The target is the Retrotransposon Copia-like N-terminal domain-containing protein from Botrytis.

Target sequence: MDSEISFIPEALKGRSNYMEWKYRSEIYLGINGFMTYIDGTEAPPNKALYTNSKGEFLSRELAITYNDNLSEYHRDERKALGAVQSITSSDLVGRFMDKKTAKDLWDSINKVYGESFTK

Starting binder, a minibinder of 91 residues: SRRIRRLLRLLLRKNGVSPESARKYNKLTDAEVEEELRLHAKFQSQAAADSKQILARFLSTGGGTEQAKALLRRKIKEFEQVVADVRRALA

The predicted pose of the binder on its target:
């Protein structure tokens, strides 16, 4: 019944649980499709494909398509950010409040905690 | 020995630790390096077991995307290879 609860990692509390959190979070974020916003596989639509050399949209239809795709990208990227925040303890989320993307948050956490094991 | 320190450095790099930060581990004794390797192997073994359980459930229920199942298979192989590498290095 509650089959997915055992696969949601305990929230990052700091250096003490970072290594366990890292490996379990990679599984969790990966199976839910969030890791592609972290590893650079997903990217916003390339505006240059929709515009001329002056930066003007080639047509109204292409401008609409570009903006729809951009909105969809940002919506899904915000979900990925929320997922990383949800597995980060509330005490630590405040430390990283300036990180605006899932990638920035993930990379910052790993930079801070990935160089230190309990000693 | 240099073999266990080389393995630890590779694992730290895979986890996103910069070469500069990884050099801080040069201050550890051989015993401390071995313990760090055992912790890596312990948690990657647990993650492999978790991944196998999730994959088995997806296969039995028809759940999960093909991308999720492929990721689980890849992570299982990666986790188990690290466990084997650590066991070999500490033998």
């Amino acid at each position: 019944m509650d089959s997915e609860i055992s696969f949601i990692p305990e929230a990052l509390k700091g250096r003490s649980n970072y290594m366990e959190w890292k490996y379990r979070s990679e599984i969790y974020l990966g199976i839910n499709g969030f890791m592609t916003y972290i590893d650079g596989t997903e990217a916003p639509p390339n505006k240059a494909l929709y515009t001329n050399s002056k930066g003007e949209f080639l047509s109204r239809e292409l401008a609409i398509t570009y903006n729809d795709n951009l909105s969809e990208y940002h919506r899904d990227e915000r979900k990925a950010l929320g997922a990383v925040q949800s597995i980060t303890s509330s005490d630590l989320v405040g430390r990283f409040m300036d990180k605006k993307t899932a990638k920035d948050l993930w990379d910052s956490i790993n930079k801070v905690y990935g160089e230190s094991f309990t000693k | 020995s240099r073999r266990i320190r080389r393995l630890l450095r590779l694992l730290l790099r895979k986890n996103g630790v910069s070469p500069e930060s990884a050099r801080k581990y040069n201050k550890l004794t051989d015993a401390e390096v071995e313990e760090e390797l055992r912790l890596h192997a312990k948690f990657q073994s647990q993650a492999a077991a978790d991944s196998k359980q999730i994959l088995a459930r997806f296969l039995s229920t028809g759940g999960g995307t093909e991308q999720a199942k492929a990721l689980l298979r890849r992570k299982i192989k990666e986790f188990e290879q690290v466990v084997a590498d650590v066991r070999r290095a500490l033998a």

Every structure, contact and verdict on binding given here was computed; none was measured in an experiment.

### E36M

The first design made one change to the starting binder, E36M, on helix 3. It was predicted to impair binding severely, so the starting design remained the running best. The binder's E36 had made only slight contact with the target's M19 and F117. With methionine there, the model gave no trustworthy placement of the binder, so there are no new contacts to read. A likely reason is the loss of a charged, polar side chain in favor of a greasy one, at a spot where little target surface was close enough to cover it.

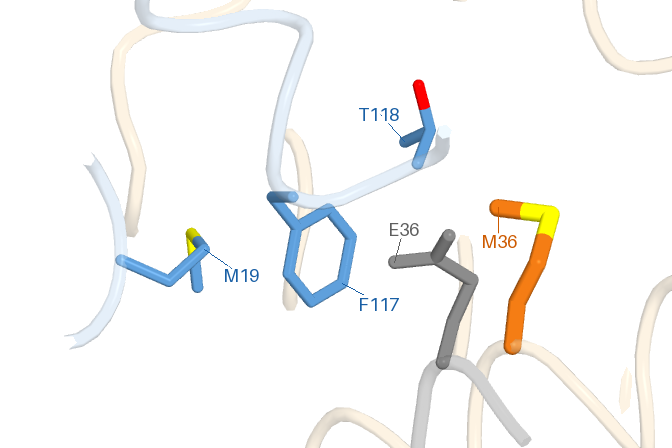
The E36M change, with the original side chain in gray, the new one in orange, and target residues M19, F117 and T118 in blue. The close-ups each come from a single predicted structure, whose polar contacts are dashed; the discussion ignores those that don't recur across predictions.

### A47D/L71M

This design paired A47D on helix 3 with L71M on helix 4. The modelled interaction got much weaker, and the starting design stayed the running best. The binder's A47 had lightly touched the target's Y23 and I27, while its L71 had packed against the target's G30. No dependable pose came back for the pair. Aspartate would bring a negative charge close to a largely nonpolar patch, which may have hurt, but the two changes were not tested apart.

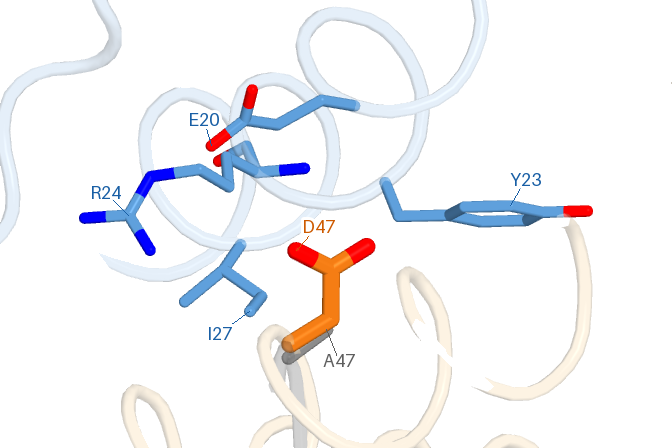
A47D laid onto the earlier design's pose, near target residues E20, Y23, R24 and I27.

### F43N/L72M

Here F43N on helix 3 was joined with L72M on helix 4. The pair was computed to be strongly unfavorable and was not carried forward. In the running best, the binder's F43 packed on the target's M19, E20 and Y23, and its L72 packed on the target's I31. The variant's binding position could not be modelled with confidence. Asparagine is smaller than phenylalanine and has no aromatic ring, so it probably could not replace that packing; how much L72M contributed is unknown.

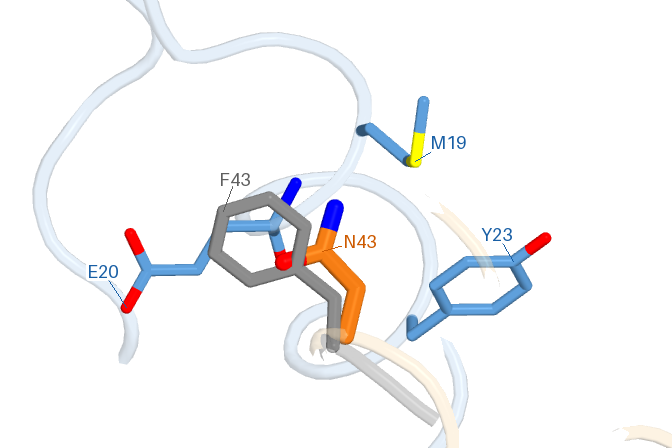
F43N laid onto the earlier design's pose, beside target residues M19, E20 and Y23.

### Q67Y/F79Q

Both changes in this design, Q67Y and F79Q, lay on helix 4. Together they were predicted to be very harmful, and the starting design was kept. The binder's Q67 had no lasting contact with the target, whereas its F79 packed on the target's Y23 and I27. The prediction offered no firm pose for the variant. Swapping a large aromatic side chain for a polar one beside Y23 and I27 is a plausible cause, though Q67Y cannot be cleared of blame.

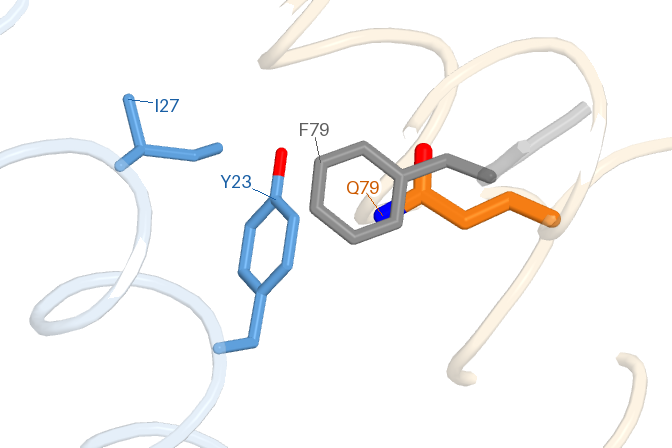
F79Q, near target residues Y23 and I27.

### L71V

This design changed the binder's helix 4 residue 71 alone, from leucine to valine. It was predicted to improve binding and became the running best. V71 still packed on the target's G30, as L71 had. Nearby, the side chain of the binder's Q67 gained a hydrogen bond to the backbone of G30. Elsewhere the binder lost a salt bridge from E32 to the target's K119 and the packing of I54 on the target's I31. The smaller valine may have left more room for Q67 to reach G30, but the contacts do not settle the matter.

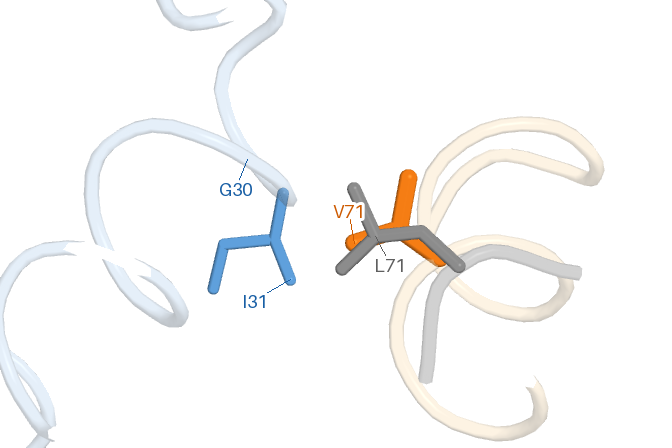
L71V, near target residues G30 and I31.

### E36V

Position 36 on helix 3 was changed again, this time from glutamate to valine. The change was predicted to impair binding severely, so the design carrying V71 remained the running best. The binder's E36 now sat at the edge of the target's M19, S116, F117 and T118, touching each only lightly. The valine variant had no pose that could be relied on. As with methionine, an uncharged, nonpolar side chain appears to be a poor substitute for glutamate here.

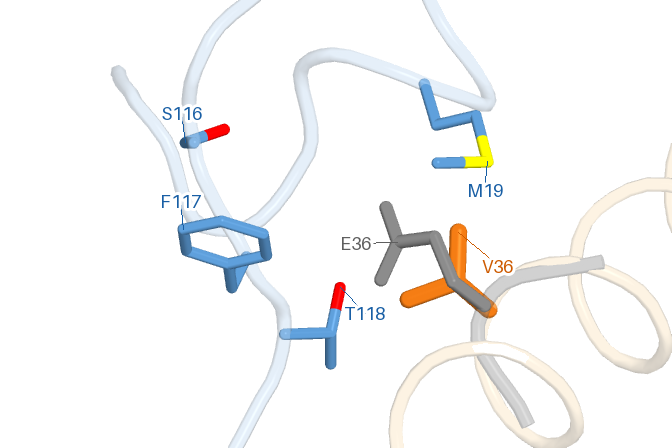
E36V laid onto the earlier design's pose, near target residues M19, S116, F117 and T118.

### V71Y

This design replaced the new V71 on helix 4 with tyrosine. The modelled interaction got stronger, and Y71 was carried forward in the new running best. Where valine had packed on the target's G30 alone, tyrosine packed on E26, G30 and M35, and its side chain formed a hydrogen bond to the backbone of E26. A hydrogen bond from the binder's H40 to the target's Y23 was lost. Tyrosine probably suited the site because it joins a broad aromatic surface to a polar hydroxyl group.

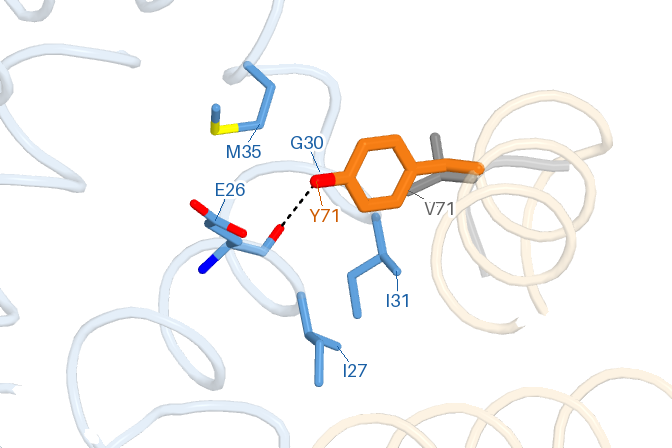
V71Y, among target residues E26, I27, G30, I31 and M35.

### Y71K

The same helix 4 position was then changed from tyrosine to lysine. This was computed to be strongly unfavorable, and Y71 was retained. The binder's Y71 had been packing on the target's E26, G30 and M35 while bonding to the backbone of E26. For K71, the model found no placement worth trusting. Lysine could in principle pair with the negative charge of E26, but it lacks an aromatic ring, and that loss may have mattered more.

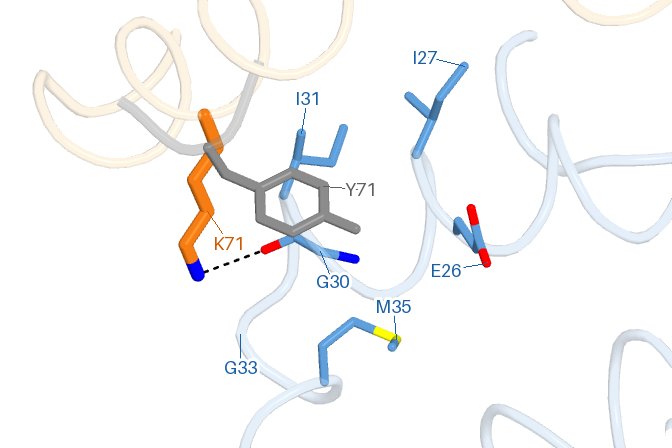
Y71K, near target residues E26, I27, G30, I31, G33 and M35.

### L12F

This design changed L12 on helix 1 to phenylalanine. It was predicted to be harmless, with no clear gain or loss, so the running best did not change. Both the old leucine and the new phenylalanine only skimmed the target's G114. Elsewhere, the binder's L39 gained packing on the target's M19 and its H40 regained a hydrogen bond to Y23, without a clear benefit. The larger ring probably made little difference because it found no more target surface than leucine had.

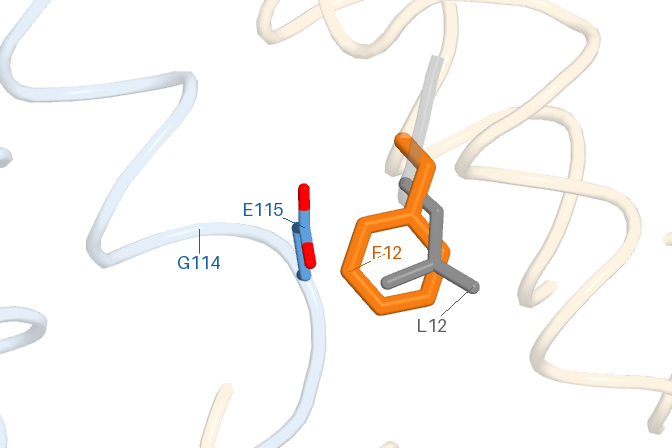
L12F, near target residues G114 and E115.

### A68F

On helix 4, alanine 68 was changed to phenylalanine. The change was predicted to be very harmful and was dropped. This is surprising from the contacts alone: A68 packed on the target's I31, while F68 packed on I31, N32 and G33. The binder also gained L39 packing on M19, an H40 hydrogen bond to Y23 and I54 packing on I31, but Q67 lost its hydrogen bond to the backbone of G30. The contacts do not fully explain the result; the much bulkier ring may have fitted poorly despite touching more of the target.

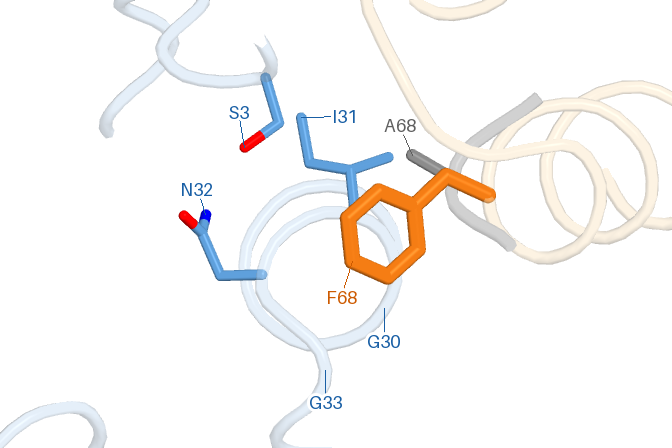
A68F, near target residues S3, G30, I31, N32 and G33.

### F58V/Y71N

This design combined F58V on helix 3 with Y71N on helix 4. Binding was predicted to be severely impaired, and the running best stood. The binder's F58 had only brushed the target's F7 and I31, but its Y71 packed on E26, G30 and M35 and bonded to the backbone of E26. No secure pose was obtained. Asparagine is polar but much smaller than tyrosine and not aromatic, so the loss of Y71 is a reasonable suspect, although F58V was never tested alone.

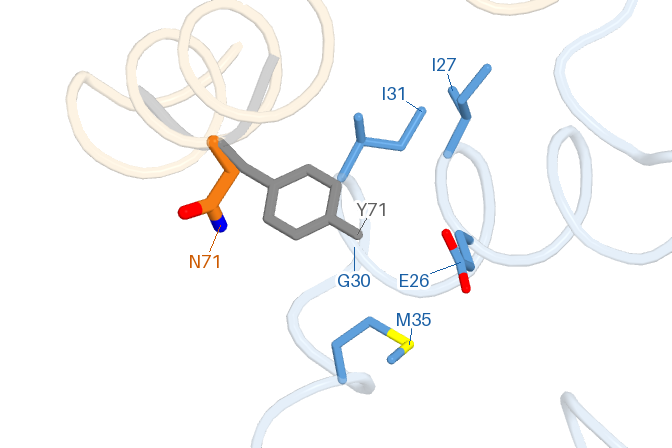
Y71N laid onto the earlier design's pose, near target residues E26, I27, G30, I31 and M35.

### S51A

Serine 51, on helix 3, was changed to alanine. The modelled interaction was essentially unchanged, so the running best was kept. The binder's S51 had made only slight contact with the target's I27, and A51 packed on it. L39 packing on M19 and the H40 hydrogen bond to Y23 also appeared, as they had with L12F and A68F, so those two contacts do not track the predicted outcome. Alanine is close to serine in size, which may be why it was tolerated.

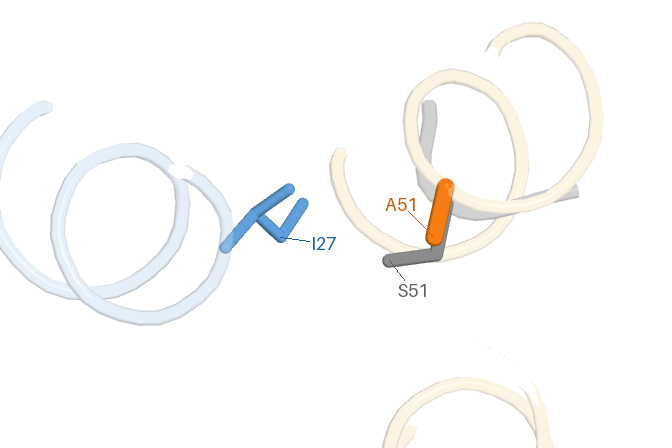
S51A, near target residue I27.

### D50P

This design changed D50, on helix 3, to proline. It was predicted to impair binding, and D50 was kept. The binder's aspartate had formed a salt bridge with the target's R24; proline made only passing contact with it. The binder gained an H40 hydrogen bond to Y23 and packing of both Y71 and K75 on I27, but these did not make up the difference. The simplest reading is that proline has no charge to pair with R24.

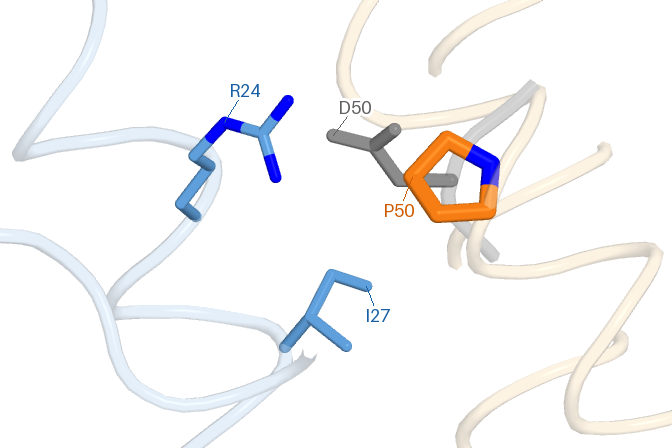
D50P, near target residues R24 and I27.

### S51L

Position 51 on helix 3 was revisited, with leucine in place of serine. This was computed to be strongly unfavorable, and the running best was unchanged. S51 had lain lightly against the target's I27, and the leucine variant gave no believable pose. Because alanine had been harmless here and is also nonpolar, the trouble with leucine was more likely its size than its greasiness.

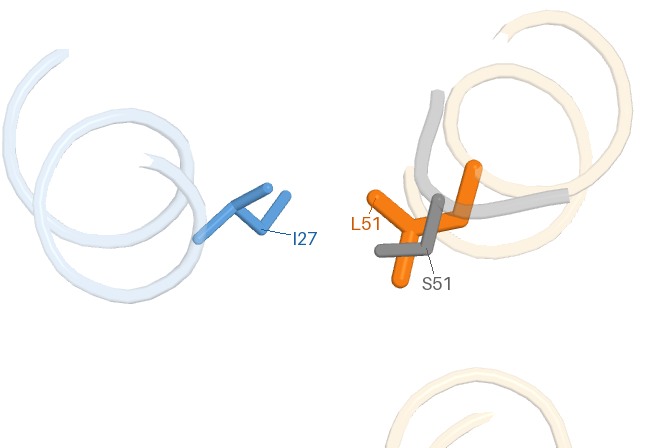
S51L, near target residue I27.

### E36L/V83A

This design paired E36L on helix 3 with V83A on helix 4. Together the changes were predicted to be unfavorable, and neither was carried forward. In the running best, the side chain of the binder's E36 made hydrogen bonds to both the backbone and the side chain of the target's T118, and packed on it. L36 packed on F117 instead. Position 83 had no lasting target contact before or after. The binder's Q44 also lost its hydrogen bond and packing with Y23, while L12 gained packing on F117. Leucine cannot form E36's polar contacts, which probably contributed.

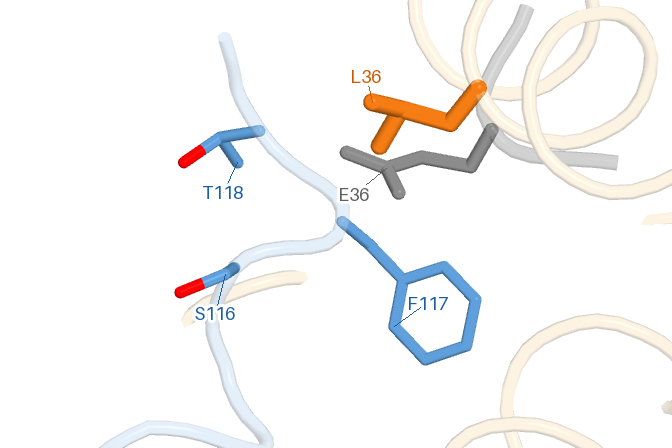
E36L, near target residues S116, F117 and T118.

### L8K/S21N

This design joined L8K on helix 1 with S21N on helix 2. The pair was predicted to improve binding and became the running best. Position 8 had no lasting target contact with either side chain. At position 21, serine had barely met the target's E115, whereas asparagine packed on it. The binder's E36 side chain gained a hydrogen bond to the backbone of F117, its N15 backbone gained one to Y23, and L39 packed on M19; V17 lost its packing on G114, and Y25 its hydrogen bond to the backbone of S116. The larger, polar asparagine may have helped, but the two changes were not separated.

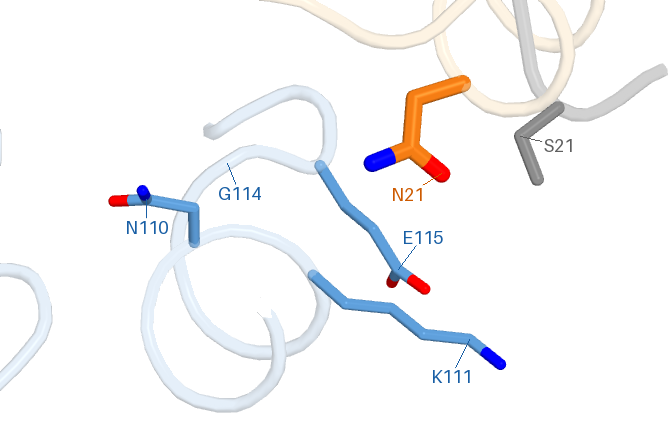
S21N, near target residues N110, K111, G114 and E115.

### E32K/F58L

Two helix 3 changes, E32K and F58L, made up this design. The modelled interaction got much weaker, and the running best was left as it was. The binder's E32 had lightly touched the target's T118; K32 did the same and also neared K119. F58 had grazed S3, and L58 grazed E4. The N15 backbone hydrogen bond to Y23 was lost. Placing a positive lysine near the positive K119 may have been costly, but F58L could also be responsible.

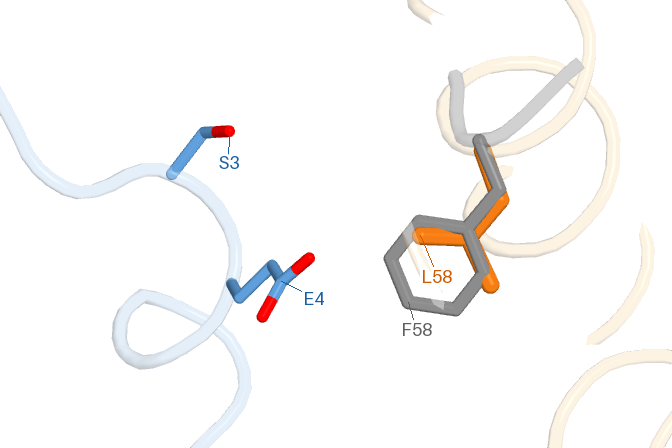
F58L, near target residues S3 and E4.

### The best design

The overall best was the design that added L8K/S21N to Y71. It differs from the starting binder at three positions, K8, N21 and Y71, and its predicted binding is far better.

Final sequence: SRRIRRLKRLLLRKNGVSPENARKYNKLTDAEVEEELRLHAKFQSQAAADSKQILARFLSTGGGTEQAKAYLRRKIKEFEQVVADVRRALA

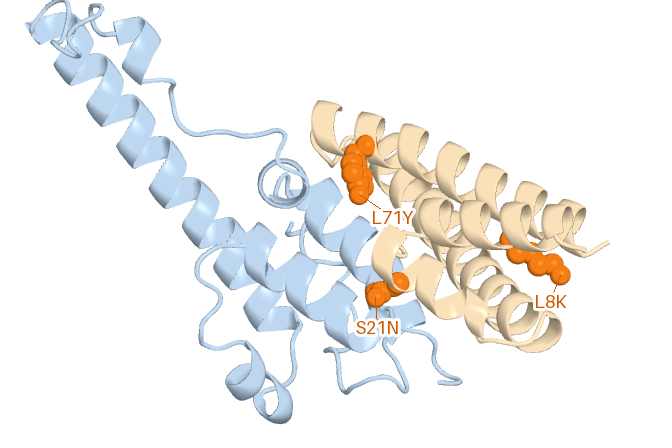
The whole final complex, with the target in pale blue, the binder in pale orange, and the side chains that differ from the start as orange spheres.

### What this target wants from a binder

The predictions favor a binder whose helices 3 and 4 carry most of the interface around the target's Y23, I27, G30 and I31. Position 71 is the clearest lesson: tyrosine, aromatic with a polar tip, was favored over valine, and valine over leucine, while lysine was strongly disfavored. Asparagine and methionine also failed there, but only alongside other changes.

Large aromatic side chains at 43 and 79 pack against Y23 and its neighbors, and the predictions favor keeping them, though each was replaced only as part of a pair. Small residues are preferred at 51, where alanine was tolerated and leucine was not, and at 68, where phenylalanine was harmful even with added contacts.

Charge should complement the target. Aspartate at 50 pairs with R24, and its loss was unfavorable; lysines at 24 and 75 pair with E115 and E26, though neither was tested. Glutamate is favored at 36, near F117 and T118, where methionine and valine each failed alone and leucine failed in a pair. Asparagine at 21 is promising beside E115, with the doubt that it arrived together with K8.

What to avoid, then, is greasy side chains at 36, bulk at 51 and 68, and the loss of the aromatic ring at 71. A count of contacts is also a poor guide by itself, as A68F showed.